Reading a minibinder interface, one mutant at a time

The target is ribosomal RNA large subunit methyltransferase H from Acidobacteriota: MRLRLIWTGKTRNEHLRALADDYLKRLSRFVRCEVVELRECTAADERACLEEEGKRILGALASDALAVLLDVGGPTRWSSEELAAQVEGWQGRSVKEVAFVVGGHLGISDEVRRRADVRWSLSPLTLTHEMARVLVAEQLYRAYTITRGLPYQK

The starting design is an 86-residue helical minibinder: GAIQRYIDVQTALSKLASPKKREEYGSLAVMLMRAYEKLEGDTEDDKYLSRLYAGLFRDFLKEFGLDQVPEAQEAQAELERAVAAQ

In silico complex, binder last:
Amino acid sequence: MRLRLIWTGKTRNEHLRALADDYLKRLSRFVRCEVVELRECTAADERACLEEEGKRILGALASDALAVLLDVGGPTRWSSEELAAQVEGWQGRSVKEVAFVVGGHLGISDEVRRRADVRWSLSPLTLTHEMARVLVAEQLYRAYTITRGLPYQK
Amino acid sequence: GAIQRYIDVQTALSKLASPKKREEYGSLAVMLMRAYEKLEGDTEDDKYLSRLYAGLFRDFLKEFGLDQVPEAQEAQAELERAVAAQ
């Protein structure tokens, strides 16, 4: 099984980028993990840009990938222990790829939302898209530390 | 502990109710919670992460224009004292 993190746009804040990279490096010790950073749409029409960014996301998803969308309104909420159990379950079912999708500053298109196999509400708090990238990486790292019995979670 | 500090930050920041500001407050609250979570640990990695999250909290308070909110200033000052004491 491999993990992919797919998001739209660069992480502009250098400190958030460094922290996300740190967690991704930690995560890579447990599992094959890849970041796919897609270009932002820069046209003036935001609705058209949101749809274009959505098509870029869909083009990056393998047809058989399990797509987990980070969606504040999503029905799926996991504790850290529940996420750890999900990761173990995906490995036990021989899932080849799990893709975690984070939208850009414009959010997520309806087409991406319909493709999602899971819509994960990462936190009861509403987050900026760059902070959401950090937290996805951190939560995945935390999940692996739980399954491996390694010190990290308090 | 970290739960009470999380509640205090949320209470202070929710008074500035707009959808855009909620994203900013949520992000700040997570930075604060992670900083205090790591302050409870004793490893060098815990110290590194606590300092890193505390720096993020300070920098983003300023970036989001919240560095003059009294409750945010108090949260920042308390966190910086806790980090300095480790």
């Amino acid at each position: 099984m491999r993990l992919r993190l797919i998001w739209t746009g660069k992480t502009r804040n250098e400190h958030l980028r460094a922290l996300a990279d740190d967690y991704l490096k930690r995560l890579s010790r447990f599992v094959r993990c890849e970041v796919v950073e897609l270009r932002e749409c820069t046209a003036a029409d935001e609705r058209a840009c949101l749809e274009e960014e959505g098509k870029r996301i869909l083009g990056a998803l393998a047809s058989d990938a399990l797509a987990v969308l980070l969606d504040v309104g999503g029905p799926t909420r996991w504790s850290s222990e529940e996420l750890a159990a999900q990761v173990e379950g995906w490995q036990g079912r021989s899932v080849k790829e799990v893709a975690f999708v984070v939208g850009g500053h414009l959010g997520i298109s309806d087409e991406v939302r319909r493709r999602a196999d899971v819509r994960w509400s990462l936190s009861p708090l509403t987050l900026t898209h760059e902070m959401a990238r950090v937290l996805v990486a951190e939560q995945l790292y935390r999940a692996y530390t739980i399954t491996r019995g390694l010190p990290y979670q308090k | 502990g970290a739960i009470q500090r999380y509640i205090d930050v949320q209470t202070a920041l929710s008074k500035l109710a707009s959808p855009k500001k909620r994203e900013e407050y949520g992000s700040l609250a997570v930075m604060l919670m992670r900083a205090y979570e790591k302050l409870e640990g004793d490893t060098e990695d815990d110290k590194y992460l606590s300092r890193l999250y505390a720096g993020l909290f300070r920098d983003f308070l300023k970036e989001f224009g919240l560095d003059q909110v009294p409750e945010a200033q108090e949260a920042q000052a308390e966190l910086e004292r806790a980090v300095a004491a480790q």

The site combines a greasy patch (target Leu16, Leu19, Met131 and Leu135), a loop (target Leu125 to Thr128) and charged residues (target Arg26, Glu138 and Arg142). The binder covers it mainly with helices 2 and 3. All structures and binding outcomes here are computed, not measured. Each mutant is built on the running best and compared with it, and residues belong to the binder unless assigned to the target.

Make a prediction for p.Glu40Ala + p.Leu56Ala: keep, cut or indifferent?

Result: keep; predicted binding improves, and this becomes the running best. Glu40 only grazed target Lys154, and alanine makes no steady contact. In helix 3, Leu56 lay against target His15 and Leu16, while Ala56 retains only the latter. Leu49 now packs on target Tyr23. A smaller residue 56 may let the helix settle, though either change could be responsible.

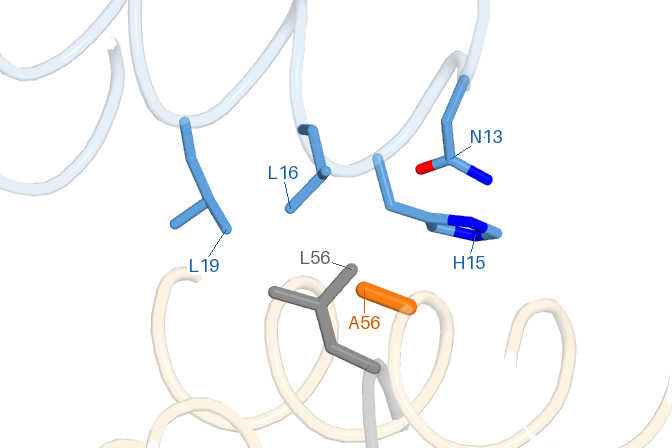
The p.Leu56Ala change by target His15 and Leu16, with the old side chain gray, the new one orange and target residues blue. In every panel, a dashed line is a polar contact in that particular model; the text counts only contacts that most of the models share.

Is the binder predicted to bind better with p.Arg22Thr + p.Asp59Gln?

Result: no, worse. Position 22 skims target Thr126 either way. Asp59, in helix 3, hydrogen-bonded to target Asn13 and His15. The longer, neutral glutamine keeps the histidine bond and adds one to the backbone of target Glu14, but merely rests against the asparagine, a possible source of the loss.

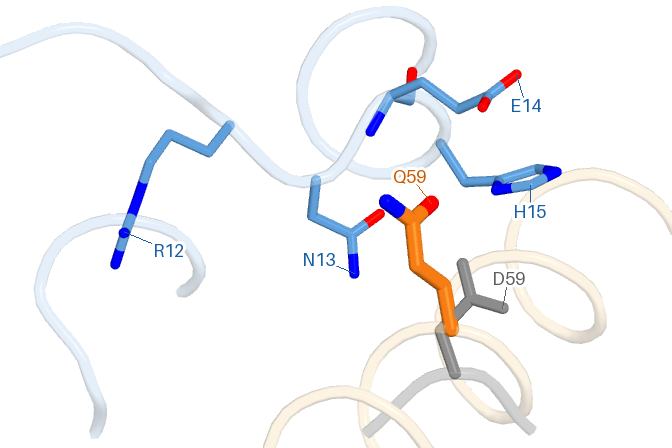
The p.Asp59Gln change with target Asn13, Glu14 and His15.

Is weaker binding predicted for p.Glu23Met + p.Arg34His + p.Tyr48Glu + p.Leu52Ile?

Result: yes, far weaker binding is predicted, and no reliable pose emerges. Previously, Glu23 lay on the target loop, Arg34 formed a salt bridge with target Glu138, Leu52 packed on target Ala18 and Leu19, and Tyr48 was marginal. Shorter, mostly neutral histidine is a poor substitute in a salt bridge, but the blame cannot be assigned.

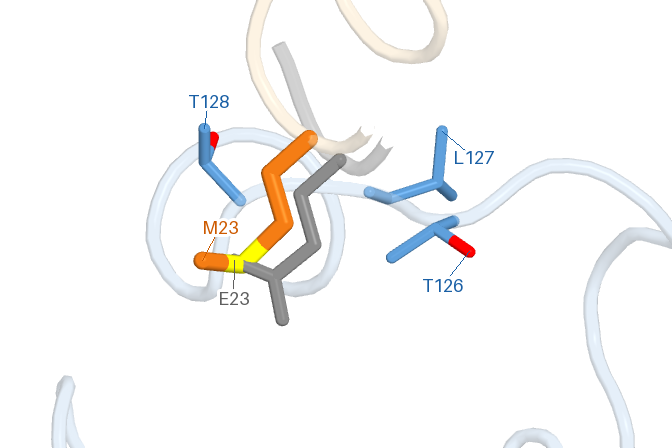
The p.Glu23Met change beside target Thr126, Leu127 and Thr128.

Good or bad for predicted binding: p.Gly55Leu + p.Ala56Arg?

Result: very bad, with no trustworthy placement of the binder. Gly55 brushed target His15, and Ala56 sat against target Leu16. Two large side chains probably crowd this stretch of helix 3, and arginine brings charge to a greasy surface.

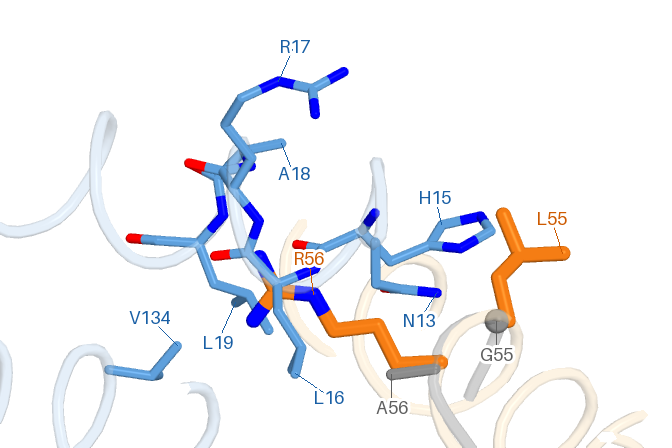
The p.Gly55Leu + p.Ala56Arg changes, laid onto the earlier pose, near target His15, Leu16 and Leu19.

What is your call on p.Arg22Leu + p.Ser27Asn + p.Leu49Pro + p.Ala56Arg: keep, cut or indifferent?

Result: cut; predicted binding worsens greatly and the pose is uncertain. Arg22 was peripheral, but Ser27 hydrogen-bonded to target Thr128, Leu49 packed on target Asp22 and Tyr23, and Ala56 met target Leu16. Added bulk and a proline within helix 3 are both plausible causes.

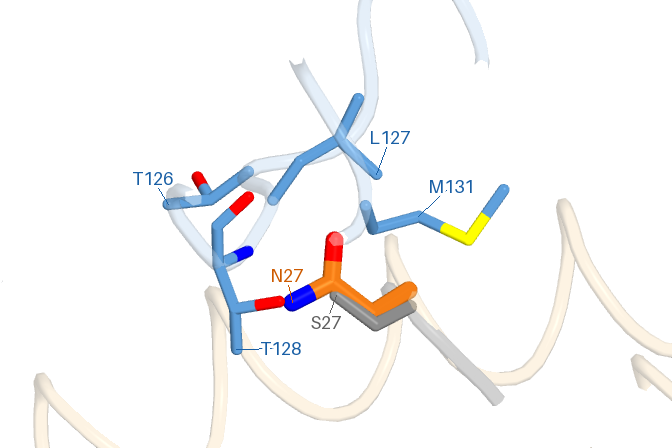
The p.Ser27Asn change, laid onto the earlier pose, near target Thr128 and Met131.

Does modelled binding improve with p.Tyr53Arg?

Result: no, it is far worse, and no dependable pose is found. Tyr53, in helix 3, packed on target Leu19, Tyr23 and Val134 and hydrogen-bonded to that tyrosine. A flexible, charged arginine seems unable to replace a ring in these largely nonpolar surroundings.

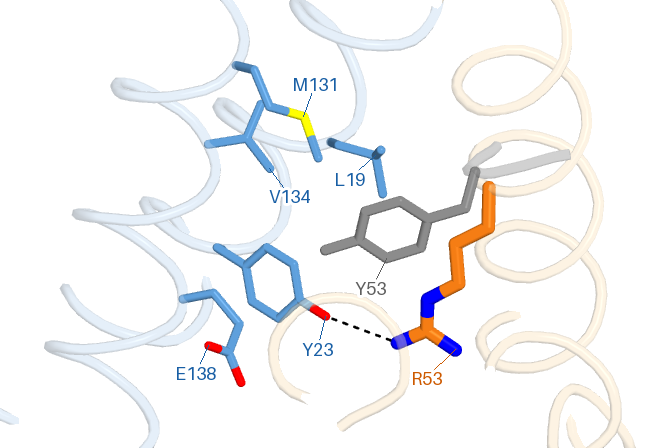
The p.Tyr53Arg change among target Leu19, Tyr23 and Val134.

Would one expect p.Leu49Pro to bind less well than the running best?

Result: yes, much weaker binding is expected. Leucine rested on target Asp22 and Tyr23, which proline hardly reaches. A turn away, Asp45 loses its salt bridge to target Arg26. Proline lacks the backbone hydrogen that a helix needs, so local distortion could explain both losses.

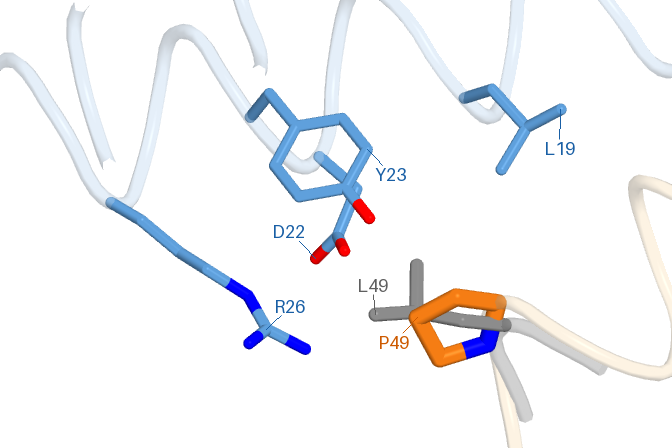
The p.Leu49Pro change facing target Asp22, Tyr23 and Arg26.

Good or bad for computed binding: p.Met33Phe + p.Tyr48Ala?

Result: very bad. Met33 only brushed target Leu125, as Tyr48 did target Ala18 and Asp22, and neither replacement holds a steady contact. Tyr53 also slips off target Val134. These small differences do not explain so large a drop.

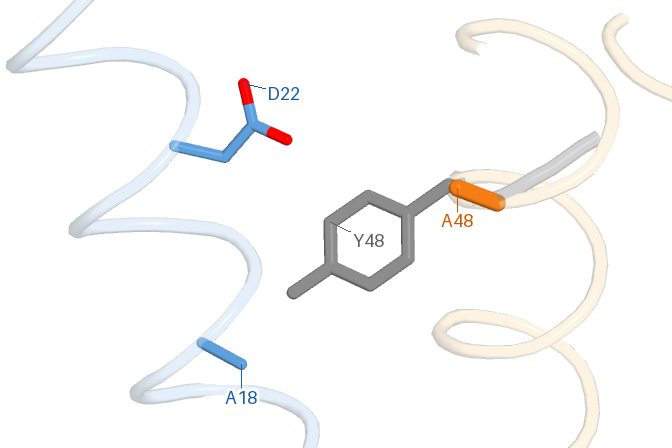
The p.Tyr48Ala change near target Ala18 and Asp22.

Give a forecast for p.Asp59Asn: keep, cut or indifferent?

Result: cut; predicted binding worsens sharply. Asparagine still hydrogen-bonds to target His15 but, like glutamine earlier, only packs against target Asn13. Farther off, Lys38 loses a hydrogen bond to target Tyr152. Asparagine matches aspartate in size, so the charged carboxylate, which can accept hydrogen bonds on both oxygens, appears to matter.

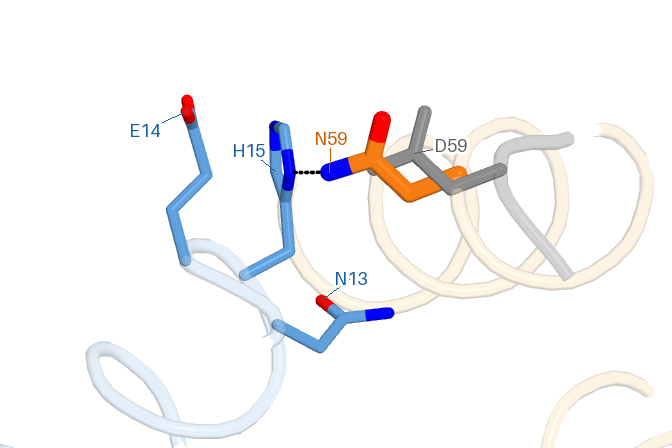
The p.Asp59Asn change with target Asn13 and His15.

Is the target predicted to be bound better with p.Phe60Tyr?

Result: yes, better, and this becomes the running best. Phe60, in helix 3, packed on target Asn13 and Leu16. Tyrosine keeps the leucine contact and trades the asparagine for packing and a hydrogen bond with target Thr128. The added hydroxyl likely ties this helix to the target loop while the ring still covers greasy surface.

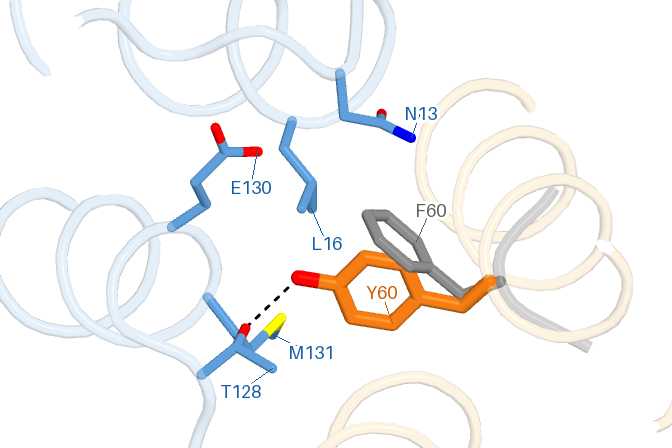
The p.Phe60Tyr change with target Asn13, Leu16 and Thr128.

Is weaker binding predicted for p.Ser27Thr + p.Val30Trp + p.Leu49Gln + p.Tyr53Phe?

Result: yes, far weaker binding is predicted. Thr27 preserves serine's bond to the backbone of target Thr128. Trp30 swaps target Leu125 for Met131, and Gln49 adds hydrogen bonds to target Asp22 and Tyr23. However, Phe53 lacks the hydroxyl that bonded to target Tyr23, and Tyr60 switches its bond from target Thr128 to Glu130. Tryptophan's bulk may shift the fit, though no change is isolated.

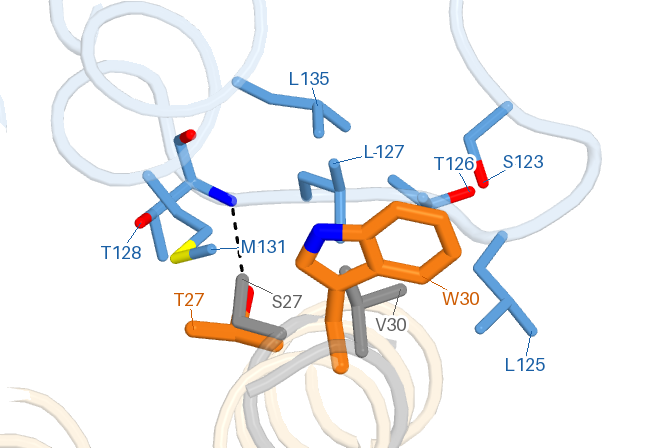
The p.Ser27Thr + p.Val30Trp changes against target Leu127, Thr128, Met131 and Leu135.

Good or bad for predicted binding: p.Glu23His + p.Arg34His + p.Glu37Ser + p.Tyr53Met?

Result: very bad. His23 touches target Thr126 instead of Leu127 and Thr128. His34 and Ser37 give up the salt bridges to target Glu138 and Arg142, respectively. Met53 stays on target Leu19 but loses the hydrogen bond to target Tyr23. Together, these polar losses probably outweigh the packing that remains.

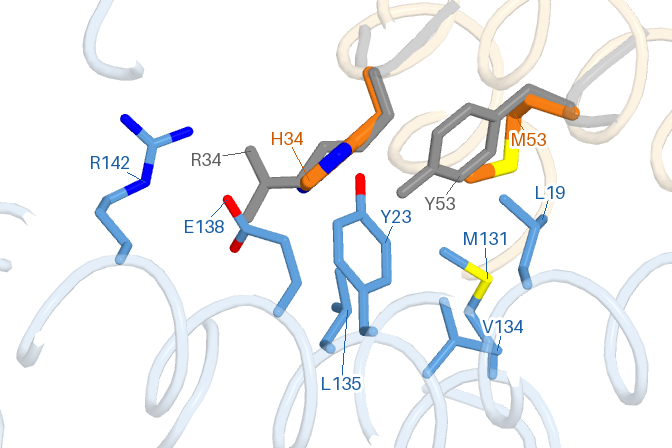
The p.Arg34His + p.Tyr53Met changes near target Leu19, Tyr23, Glu138 and Arg142.

What is your call on p.Glu23Lys + p.Asp45Glu + p.Leu52Phe + p.Phe64Met: keep, cut or indifferent?

Result: cut; predicted binding falls steeply, leaving no credible pose. The mutant reverses a charge beside the target loop, lengthens the acid that paired with target Arg26, and enlarges the residue on target Ala18 and Leu19. Phe64 only skimmed target Thr128. The separate effects are unknown.

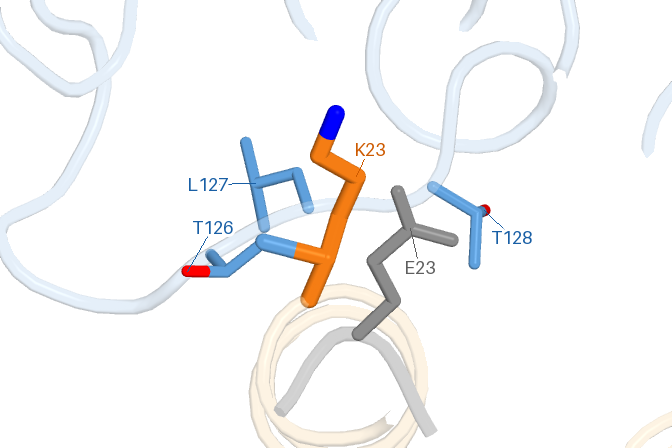
The p.Glu23Lys change beside target Thr126, Leu127 and Thr128.

Does modelled binding improve with p.Lys20Arg + p.Lys38Glu?

Result: no, it is about the same, and neither change is kept. Position 20 has no steady contact either way. Lys38, in helix 2, bonded to target Tyr152 but sat near the like charge of target Arg142. Glutamate removes that repulsion and hydrogen-bonds to target Tyr23, Tyr152 and Gln153. The contacts do not explain why this brings no gain.

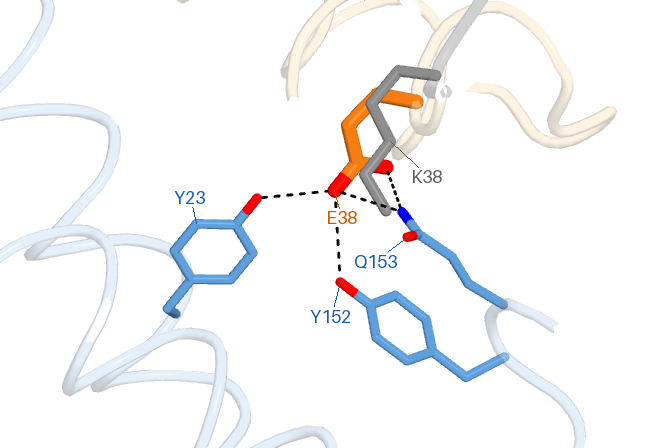
The p.Lys38Glu change with target Tyr23, Tyr152 and Gln153.

Would one expect p.Val30Phe + p.Glu37Tyr to bind less well than the running best?

Result: yes, much weaker binding is expected. Phe30 adds target Met131 to the leucines that valine touched, but Ser27 and Arg34 lose packing nearby, which suggests crowding along helix 2. Tyr37 leans on target Lys154 and forfeits the salt bridge to target Arg142. Either change could be costly.

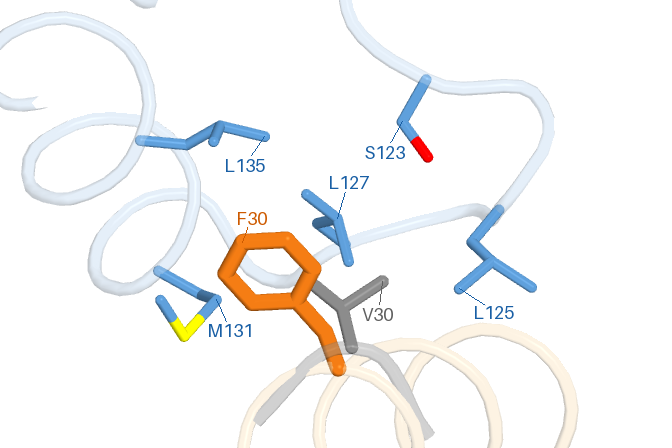
The p.Val30Phe change among target Leu125, Leu127, Met131 and Leu135.

Good or bad for computed binding: p.Gln10Leu?

Result: neither good nor bad, and it is not kept. This helix 1 position makes no steady target contact with either side chain, which probably explains its indifference.

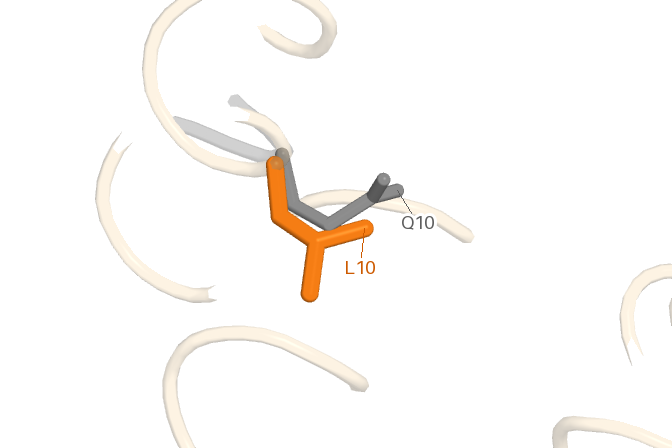
The p.Gln10Leu change, with no target residue close enough to draw.

Make a prediction for p.Arg22Ala + p.Tyr36Leu + p.Lys38Glu + p.Gln76Leu: keep, cut or indifferent?

Result: keep; predicted binding improves, giving a new running best. Ala22 loosens arginine's contact with target Thr126, while positions 36 and 76 stay clear of the target. Glu38 only grazes target Tyr23 and Tyr152, but Arg34 now hydrogen-bonds to both and packs on target Glu138. That network may help, yet p.Lys38Glu gave no gain in its earlier pairing, so the credit stays with the group.

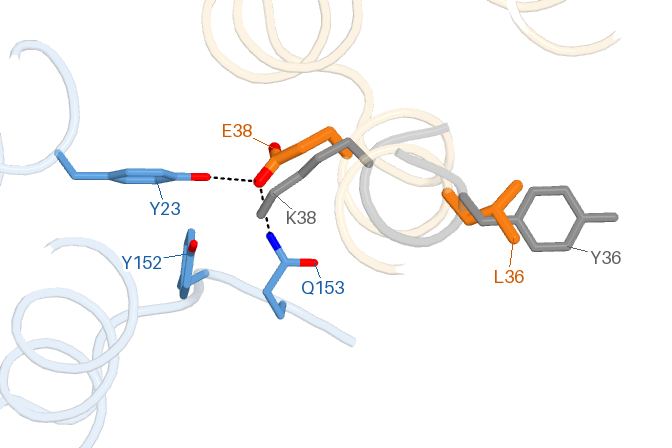
The p.Tyr36Leu + p.Lys38Glu changes, with target Tyr23, Tyr152 and Gln153.

Is the binder predicted to bind better with p.Ser27Val?

Result: no, worse. Valine packs on target Thr128 and Met131 but has no hydroxyl to bond to the threonine's backbone. Tyr60 also loses hold of that threonine, and Asp45 loses its salt bridge to target Arg26. Nonpolar packing seems a poor exchange for serine's hydrogen bond.

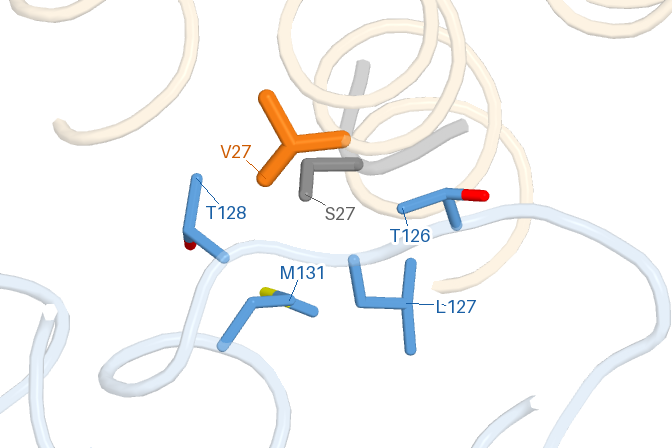
The p.Ser27Val change against target Thr128 and Met131.

The overall best carries p.Arg22Ala + p.Tyr36Leu + p.Lys38Glu + p.Glu40Ala + p.Leu56Ala + p.Phe60Tyr + p.Gln76Leu. It has a confidently modelled interface and is predicted to bind far better than the start: GAIQRYIDVQTALSKLASPKKAEEYGSLAVMLMRALEELAGDTEDDKYLSRLYAGAFRDYLKEFGLDQVPEAQEALAELERAVAAQ

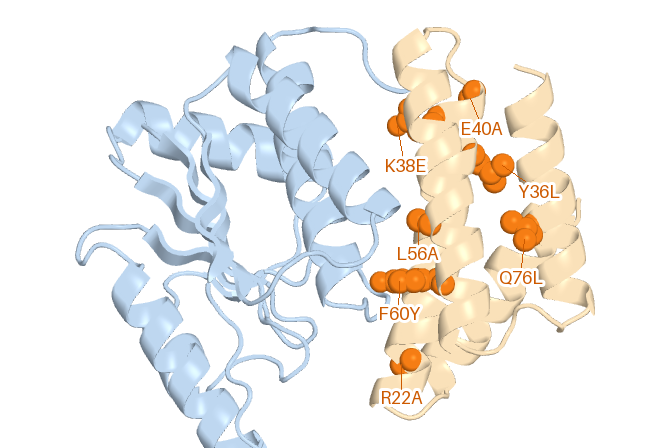
The final complex, with the target pale blue, the binder pale orange and side chains that differ from the start as orange spheres.

For this target, the predictions favor a close nonpolar fit edged by specific polar bonds. Single changes give the clearest guidance: serine at 27 and tyrosine at 60 to bond with target Thr128, leucine at 49 and tyrosine at 53 against target Tyr23, and aspartate at 59 for target Asn13 and His15.

With less certainty, they favor compact residues at 30, 55 and 56, and Met31 and Leu52 remain as nonpolar cover for the greasy patch. They also favor keeping Glu23 on the target loop and pairing Arg34, Glu37 and Asp45 with target Glu138, Arg142 and Arg26, respectively. They argue against proline within helix 3, arginine on the greasy patch, large rings at 30, a neutral amide at 59, and trading hydrogen bonds or salt bridges for extra packing.